Client: The target is a DUF1877 family protein from Paenibacillus, with this sequence: MKIYRLDELEGSCYIEVLPGPYRNRCWNVDSIYMDEETFGYLESAVEKEYEPYDHYAFNELDAERWRRIVNRLEETLIFLKGRPQAEELKEHIGFIFTSSETDFIEALEENMDQLIRLMQEFVDWIAFQLQNHKVISILGI

The starting binder is this nanobody: QLQLVESGGGLVQAGGSMRLSCAASRNIENVSVGWHRQAPGKQRELVAKIIYILTFAADSVKGRFTISRDNTKNTVYLQMNSLKVEDTAVYYCAAEIGFGLEEYWGQGTQVTVSS

The two are predicted to dock like this:
Amino acid sequence: MKIYRLDELEGSCYIEVLPGPYRNRCWNVDSIYMDEETFGYLESAVEKEYEPYDHYAFNELDAERWRRIVNRLEETLIFLKGRPQAEELKEHIGFIFTSSETDFIEALEENMDQLIRLMQEFVDWIAFQLQNHKVISILGI
Amino acid sequence: QLQLVESGGGLVQAGGSMRLSCAASRNIENVSVGWHRQAPGKQRELVAKIIYILTFAADSVKGRFTISRDNTKNTVYLQMNSLKVEDTAVYYCAAEIGFGLEEYWGQGTQVTVSS
């Protein structure tokens, strides 16, 4: 469960999060990347604040959308830090593959700690990029 | 090292306003800073957070409390309006570096809201 940079990628499908609007190419050096399962944990927050969101498309979201998404992620962080029971998780985070929930719950405390750190890193990166960008794009599979 | 000093707490009547200050020993422009509170017998909870240009306020204080930063003074503020007795707590300023790898806390300031 990790946020990658371009030079860390190894031949699998990644969601790209790009500072600014789509530039007519993928694999931008200033983007961050997550695999589908990892980004899936965050996707509920995106979908709730940007209804046109499509996992398989290129999505351009403005700063107001991102502010609302970050607010939801901060509430999710508060929830996770409260050490919820496994059955409560799917109301707050996404499990994109059939095995994703079962695999997460199998090592619940470790995965919850990793997800908390991931969400903190993501929120920090978004806030940093919004200083110089009015749009941050999510480039899907 | 980073040192944080809270000030501005005290006694206030319900419905009143108060502003807390958190003075930092160095530049905090690129540092995530939050206000937390702990009421007697309760766990410490996040109240508000500022990170670059983004701010967050917990649901219990949303619309009443506003966090802001003055980078020229290395100071973060918590403006508290429409205060309720339930807001009575010790308020702590905290800074996070490295996504929570390093945390720095002030000593706290008491806020007491009387009916």
């Amino acid at each position: 469960m990790k946020i990658y940079r371009l030079d860390e990628l190894e031949g699998s499908c990644y969601i790209e999060v790009l500072p600014g609007p789509y530039r007519n190419r993928c694999w931008n050096v200033d983007s961050i990347y997550m695999d589908e399962e990892t980004f899936g944990y965050l996707e509920s927050a995106v979908e709730k604040e940007y209804e046109p969101y499509d996992h398989y498309a290129f999505n351009e979201l403005d700063a107001e959308r991102w502010r609302r998404i970050v607010n939801r992620l901060e509430e999710t962080l508060i929830f996770l830090k409260g050490r919820p029971q496994a059955e409560e998780l799917k109301e707050h985070i996404g499990f994109i593959f059939t095995s994703s929930e079962t695999d997460f719950i199998e090592a619940l405390e470790e995965n919850m700690d990793q997800l908390i750190r991931l969400m903190q890193e993501f929120v920090d990166w978004i806030a940093f990029q919004l200083q110089n960008h009015k749009v941050i794009s999510i480039l899907g599979i | 090292q980073l040192q944080l000093v809270e000030s501005g707490g005290g006694l206030v009547q319900a419905g009143g306003s108060m502003r807390l200050s958190c003075a930092a020993s160095r530049n905090i422009e690129n540092v995530s800073v939050g206000w937390h509170r702990q009421a007697p017998g309760k766990q410490r909870e996040l109240v508000a957070k500022i990170i670059y240009i983004l701010t967050f306020a917990a649901d219990s204080v949303k619309g009443r409390f506003t966090i802001s930063r003055d980078n020229t003074k290395n100071t973060v503020y918590l403006q508290m309006n429409s205060l309720k007795v339930e807001d009575t707590a010790v308020y702590y300023c905290a800074a996070e570096i490295g996504f929570g790898l390093e945390e720095y806390w002030g000593q706290g300031t008491q806020v007491t809201v009387s009916s």

Where do they meet?

Consultant: On a helical surface of the target. The binder's CDR2 lays I51, Y52, I53 and L54 over a patch around target A127 and L130. Binder F56 reaches target I78, and binder K49 forms a salt bridge with target E74. From CDR3, F99 and L101 meet the more polar stretch of target R117, Q120, E121 and D124. Numbering is sequential along each chain, not an antibody scheme. All structures and changes in binding here are computed, not measured.

Client: Round 1 makes I51F, F56Y and E96R in the binder. I51 rests on target D124 and A127, F56 covers target N71, E74, E75 and I78, and E96 grazes target Q120. What happens?

Consultant: Predicted affinity falls sharply, so the starting design remains the incumbent, the best so far. No reliable pose emerges. The larger side chains may crowd the interface, but the three mutations cannot be separated.

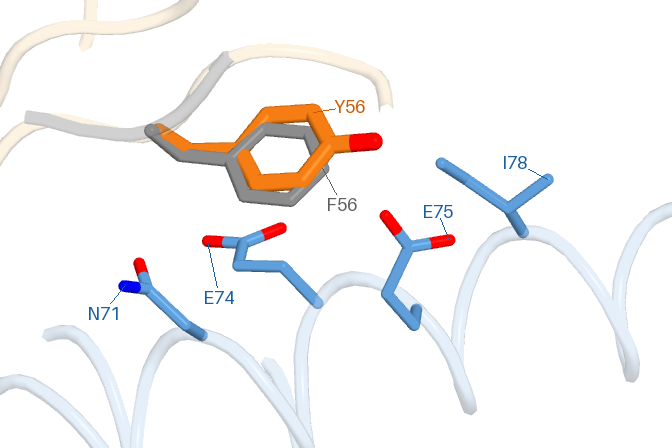
F56Y is overlaid on the earlier pose near target N71, E74, E75 and I78, with the old side chain gray, the new one orange and target residues blue. Dashes in these pictures mark polar contacts in a single prediction; the description keeps to bonds found in a majority of the models.

Client: Round 2 tries I51L, L54I and F99Y. I51 touches target D124 and A127, L54 meets target V70, A127 and L130, and F99 lies on target Q120, E121 and D124.

Consultant: Predicted affinity is about level, and the incumbent stays. L51 adds target V123, I54 adds target R67, and Y99 loses target Q120. Binder D59 gains a backbone hydrogen bond to target E75. These similar side chains seem tolerated together, but extra contacts need not bring a gain.

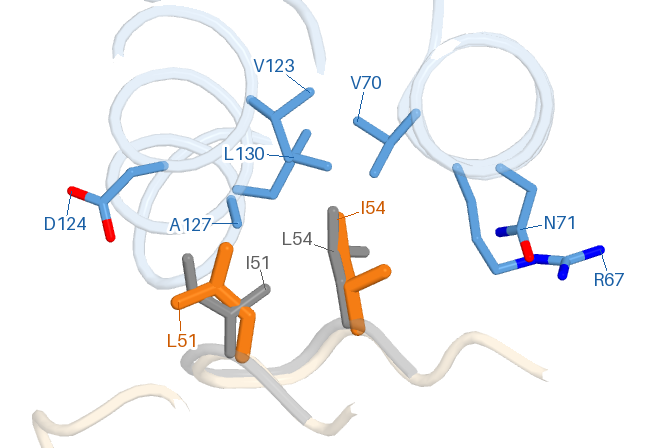
L54I and I51L are shown with target R67, V70, V123, D124, A127 and L130.

Client: Round 3 is Y52K alone, replacing a ring that lies against target A127, F128 and Q131.

Consultant: The modelled interface deteriorates. K52 keeps those neighbours and forms a salt bridge with target D124, but binder K49, I51 and F56 each lose some packing. The new charge pair apparently cannot replace a ring that helps seat the loop.

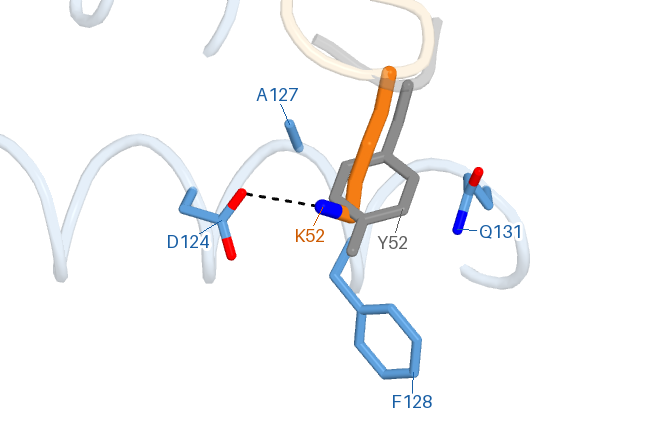
Y52K is shown with target D124, A127, F128 and Q131.

Client: Round 4 combines Y52F, T55M and F99Y. Y52 meets target A127, F128 and Q131, T55 has no stable partner, and F99 touches target Q120, E121 and D124.

Consultant: Expected affinity hardly moves, so none is kept. F52 retains the tyrosine's contacts, suggesting that the ring matters more than its hydroxyl. M55 only brushes target N71, Y99 loses target Q120, and binder D59 gains packing and a backbone hydrogen bond with target E75.

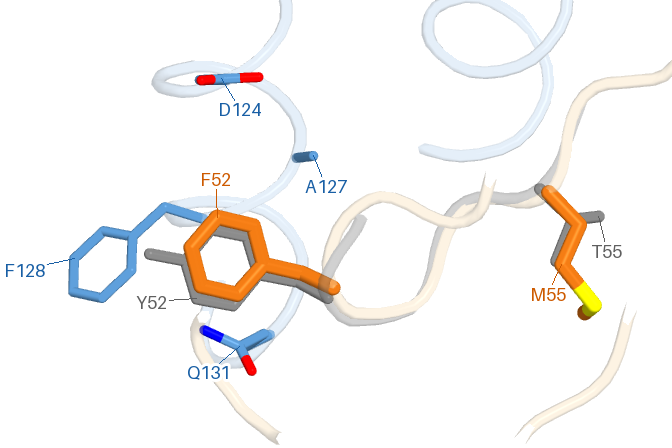
Y52F and T55M appear with target D124, A127, F128 and Q131.

Client: What about G98Y in round 5? This CDR3 glycine has no lasting contact with the target.

Consultant: The modelled interface is essentially unchanged, and the incumbent stands. Y98 finds no steady partner either, so its ring probably adds no useful surface.

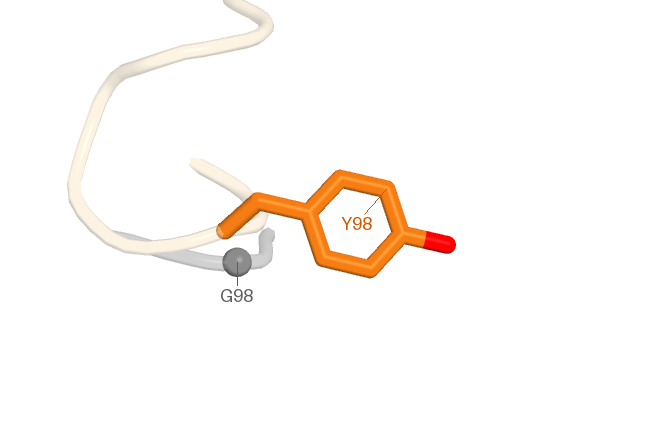
G98Y is shown with no target residue near enough to draw.

Client: Round 6 pairs K49M with L54T. K49 makes the salt bridge to target E74, and L54 sits against target V70, A127 and L130.

Consultant: The pair is expected to reduce affinity greatly, and the binder has no dependable placement. Methionine cannot form the salt bridge, and threonine brings a short, polar side chain to a nonpolar patch. Either or both could be responsible.

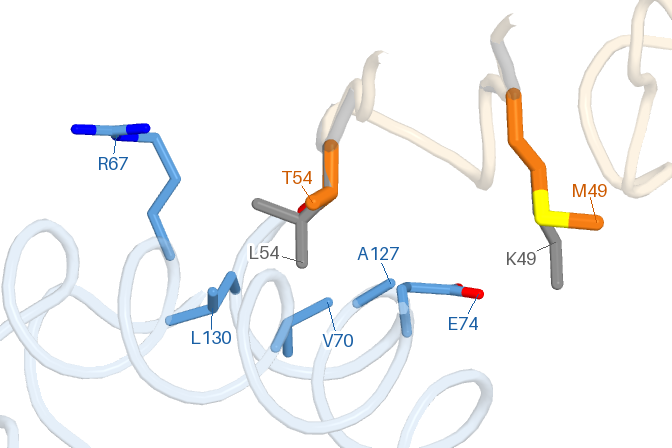
L54T and K49M are overlaid on the earlier pose near target V70, E74, A127 and L130.

Client: Round 7 makes K49Y, Y52I and F56Y. K49 pairs with target E74, Y52 lies by target F128, and F56 spans target N71, E74, E75 and I78.

Consultant: Predicted affinity falls steeply, with no trustworthy pose to inspect. Losing the lysine's charge is again a plausible cause, but so is losing the ring at 52 or adding a hydroxyl at 56.

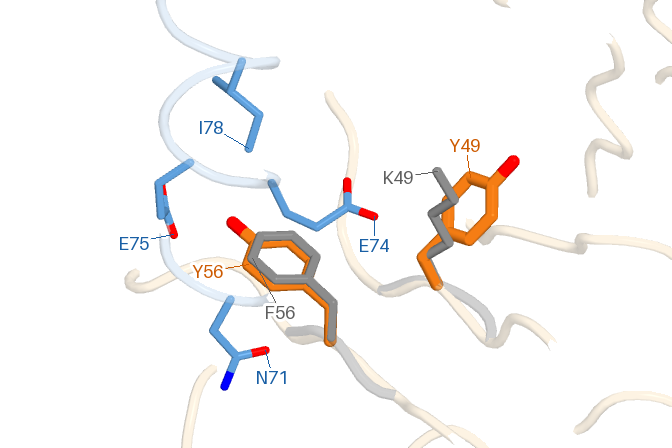
F56Y and K49Y are overlaid on the earlier pose beside target N71, E74, E75 and I78.

Client: Round 8 joins I51L and Y52K. Both old residues touch target A127, with I51 also on target D124 and Y52 on target F128 and Q131.

Consultant: The modelled interface deteriorates severely, and the pose becomes uncertain. The loss exceeds that of Y52K alone, so perhaps the loop tolerates reshaping at 51 less well without the neighbouring ring.

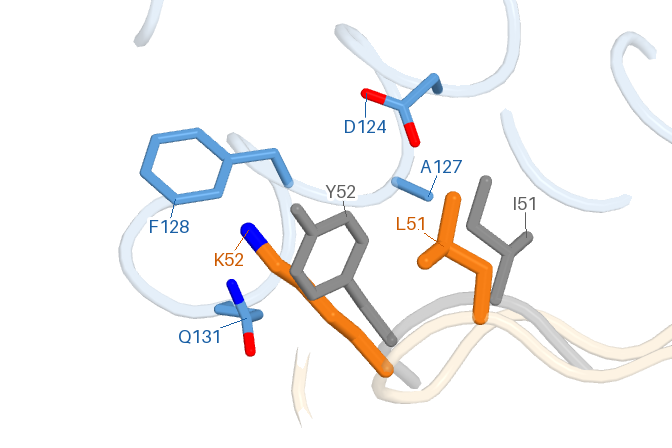
Y52K and I51L are overlaid on the earlier pose with target D124, A127, F128 and Q131.

Client: Round 9 makes F99Y by itself, where the phenylalanine contacts target Q120, E121 and D124.

Consultant: Predicted affinity holds steady, and F99 stays. Y99 keeps the same partners, while binder L101 loses target R117. The added hydroxyl appears to offer no net benefit.

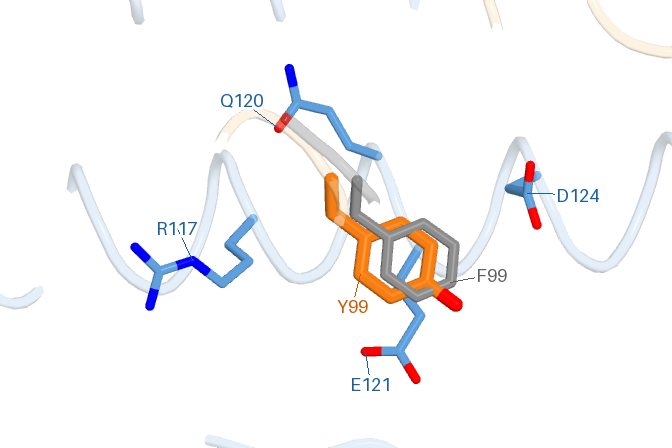
F99Y is shown with target R117, Q120, E121 and D124.

Client: Round 10 brings I51Y, Y52F and L101Q. I51 meets target D124 and A127, Y52 meets target A127, F128 and Q131, and L101 leans on target R117.

Consultant: There is a large fall in predicted affinity, and no convincing pose. Y52F is tolerated in round 4, which points toward the bulky ring at 51 or the polar residue at 101, though neither is isolated here.

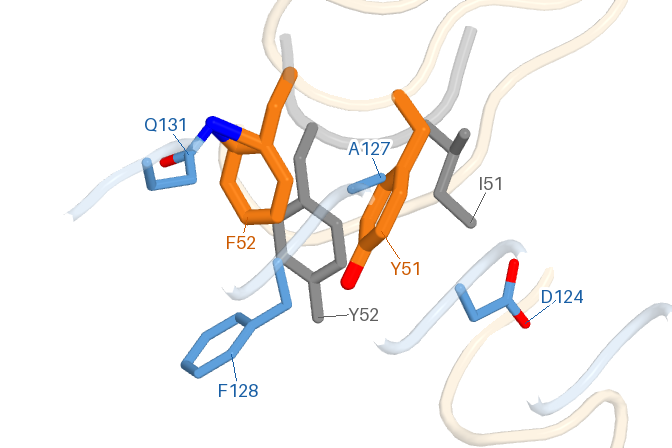
Y52F and I51Y are overlaid on the earlier pose near target D124, A127, F128 and Q131.

Client: Round 11 tries I53T, A57Y and E96R. I53 rests on target L130 and Q131, while A57 just reaches target E75 and E96 skims target Q120.

Consultant: Together they are expected to reduce affinity. R96 lies against target Q120 and forms a salt bridge with target D124, but T53 and Y57 hold no steady contact, and binder F99 loses target Q120. The lost nonpolar packing at 53 may outweigh the new charge pair.

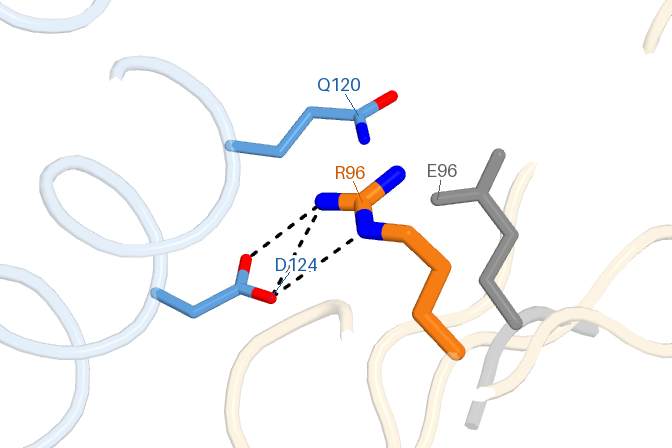
E96R is shown with target Q120 and D124.

Client: Round 12 pairs I51L with E96R. I51 sits on target D124 and A127, and E96 lightly touches target Q120.

Consultant: Predicted affinity rises, and this becomes the incumbent. R96 again meets target Q120 and bridges to D124, while L51 shifts to target V123. Binder F99 trades target Q120 for W125 and F128. Replacing a negative charge with a positive one beside an aspartate is a likely benefit, although neither mutation is tested alone.

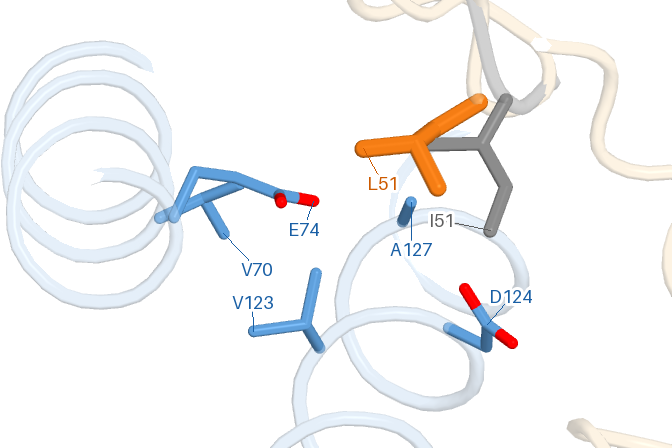
I51L is shown with target V70, E74, V123, D124 and A127.

Client: Round 13 adds G98A to that design. The glycine still has no regular partner on the target.

Consultant: The modelled interface improves, so A98 joins L51 and R96 in the incumbent. The alanine only grazes target D124, but binder F99 gains a backbone hydrogen bond to that aspartate, and L51 moves from target V123 to A127. Alanine is less flexible than glycine and may settle CDR3 in a useful shape. Tyrosine gives no such gain in round 5, so small size or the presence of R96 may matter.

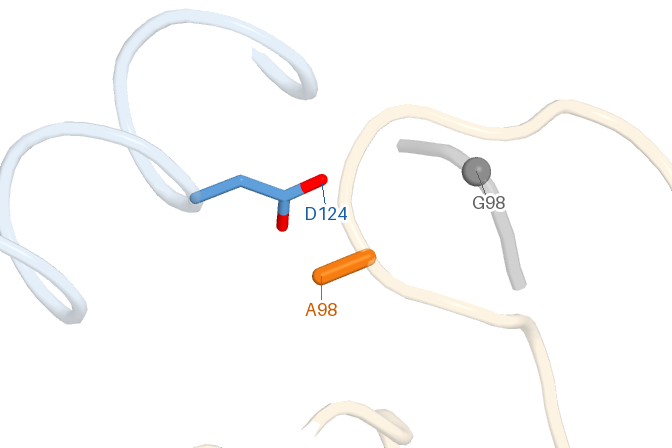
G98A is shown beside target D124, with the old binder laid onto the new pose.

Client: Round 14 makes Y52G, A57T and F99K. Y52 covers target A127, F128 and Q131, and A57 brushes target E75. F99 lies on target D124 and W125 and makes that backbone hydrogen bond.

Consultant: Predicted affinity falls far below the incumbent's, with no credible pose. Removing two aromatic rings probably strips packing from both loops, though each mutation's share is unknown.

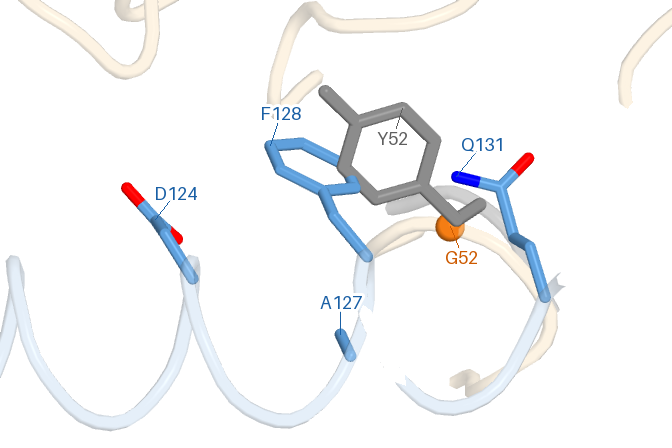
Y52G is shown with target D124, A127, F128 and Q131.

Client: Round 15 is L51Y alone. The leucine sits against target D124 and A127.

Consultant: The modelled interface deteriorates greatly. Y51 keeps both partners and hydrogen-bonds to target D124, and CDR3 gains contacts with target Q120 and E121. However, binder K49 and F56 lose packing on target E74, and binder L46 loses target I78. The large ring seems to tilt the binder away from that side of the site, which would also fit rounds 1 and 10.

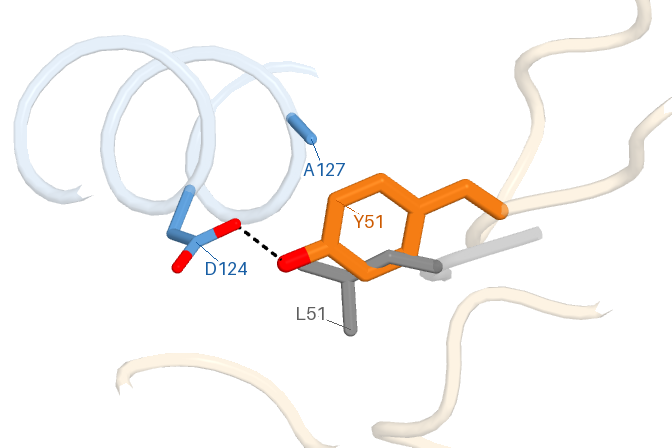
L51Y is shown with target D124 and A127.

Client: Round 16 combines L51G, F99N and L101F. L51 touches target D124 and A127, F99 engages target D124 and W125, and L101 just reaches target R117.

Consultant: These are expected to reduce affinity substantially. The binder adopts a different pose, with G51 grazing target E121, N99 skimming target R83 and I116, and F101 against target I78 and K81. Losing the hydrophobic side chains at 51 and 99 may release the original arrangement.

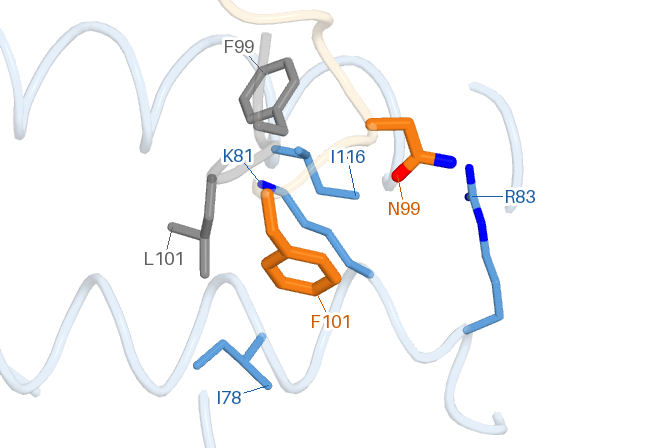
F99N and L101F appear with target I78, K81, R83 and I116, with the old binder laid onto the new pose.

Client: Round 17 makes E29I, L54V and A57Y. E29, in CDR1, has no stable target contact. L54 meets target R67, V70, A127 and L130, and A57 brushes target E75.

Consultant: Predicted affinity rises, and all three enter the incumbent. I29 still has no steady partner, V54 keeps only target A127, and Y57 grazes target N71. Binder T55 gains a backbone hydrogen bond to target N71, while binder L46 and K49 lose packing on target I78 and E74, respectively. A small CDR2 adjustment might favor that bond, but the contacts do not clearly explain the gain or credit any one mutation.

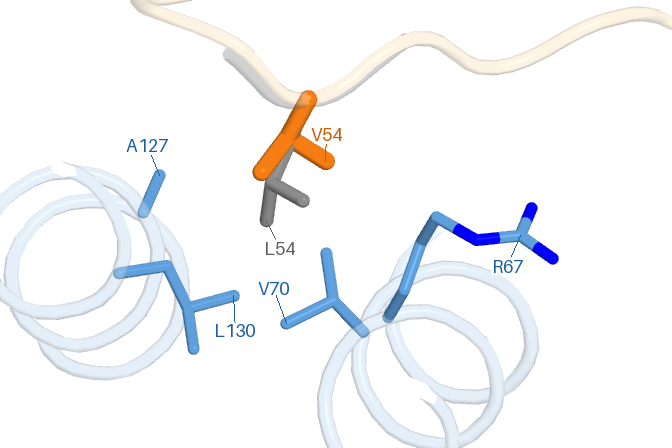
L54V is shown with target R67, V70, A127 and L130.

Client: Which design is best overall?

Consultant: The one from round 17, carrying E29I, I51L, L54V, A57Y, E96R and G98A. Its predicted affinity is far above the start's, and its interface is modelled with confidence. Its sequence is: QLQLVESGGGLVQAGGSMRLSCAASRNIINVSVGWHRQAPGKQRELVAKILYIVTFYADSVKGRFTISRDNTKNTVYLQMNSLKVEDTAVYYCAARIAFGLEEYWGQGTQVTVSS

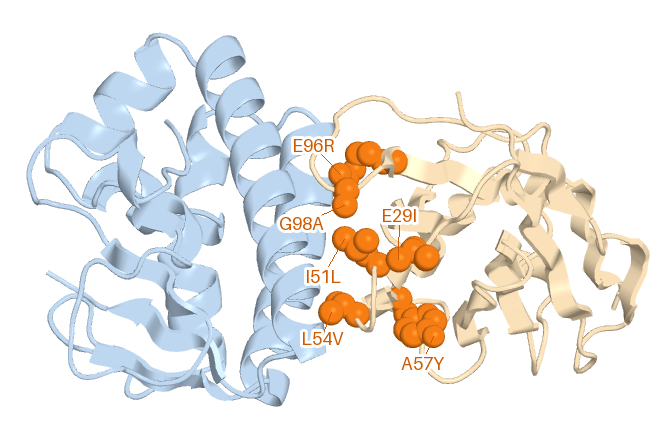
The final complex shows the target in pale blue and the binder in pale orange, with side chains that differ from the start as orange spheres.

Client: So what does this target want from a binder?

Consultant: The predictions favor a hydrophobic CDR2 flanked by positive charges, with binder K49 paired to target E74 and binder R96 to target D124. Between them, they favor a medium aliphatic side chain at 51 against target A127, an aromatic ring at 52 by target F128 and Q131, and isoleucine at 53 on target L130. Position 54 accepts leucine, isoleucine or valine in the combinations tried. Binder F56 covers target N71, E74, E75 and I78, though it is never varied alone. In CDR3, they favor alanine at 98 and a ring at 99 against target D124 and W125, supported by a backbone hydrogen bond.

They disfavor a bulky ring at 51 and lysine at 52. With less certainty, because those mutations come in groups, they also disfavor removing the charge at 49, putting threonine at 53 or 54, and losing the ring at 99. A new salt bridge or hydrogen bond is not expected to help if it costs the packing that seats the rest of the binder.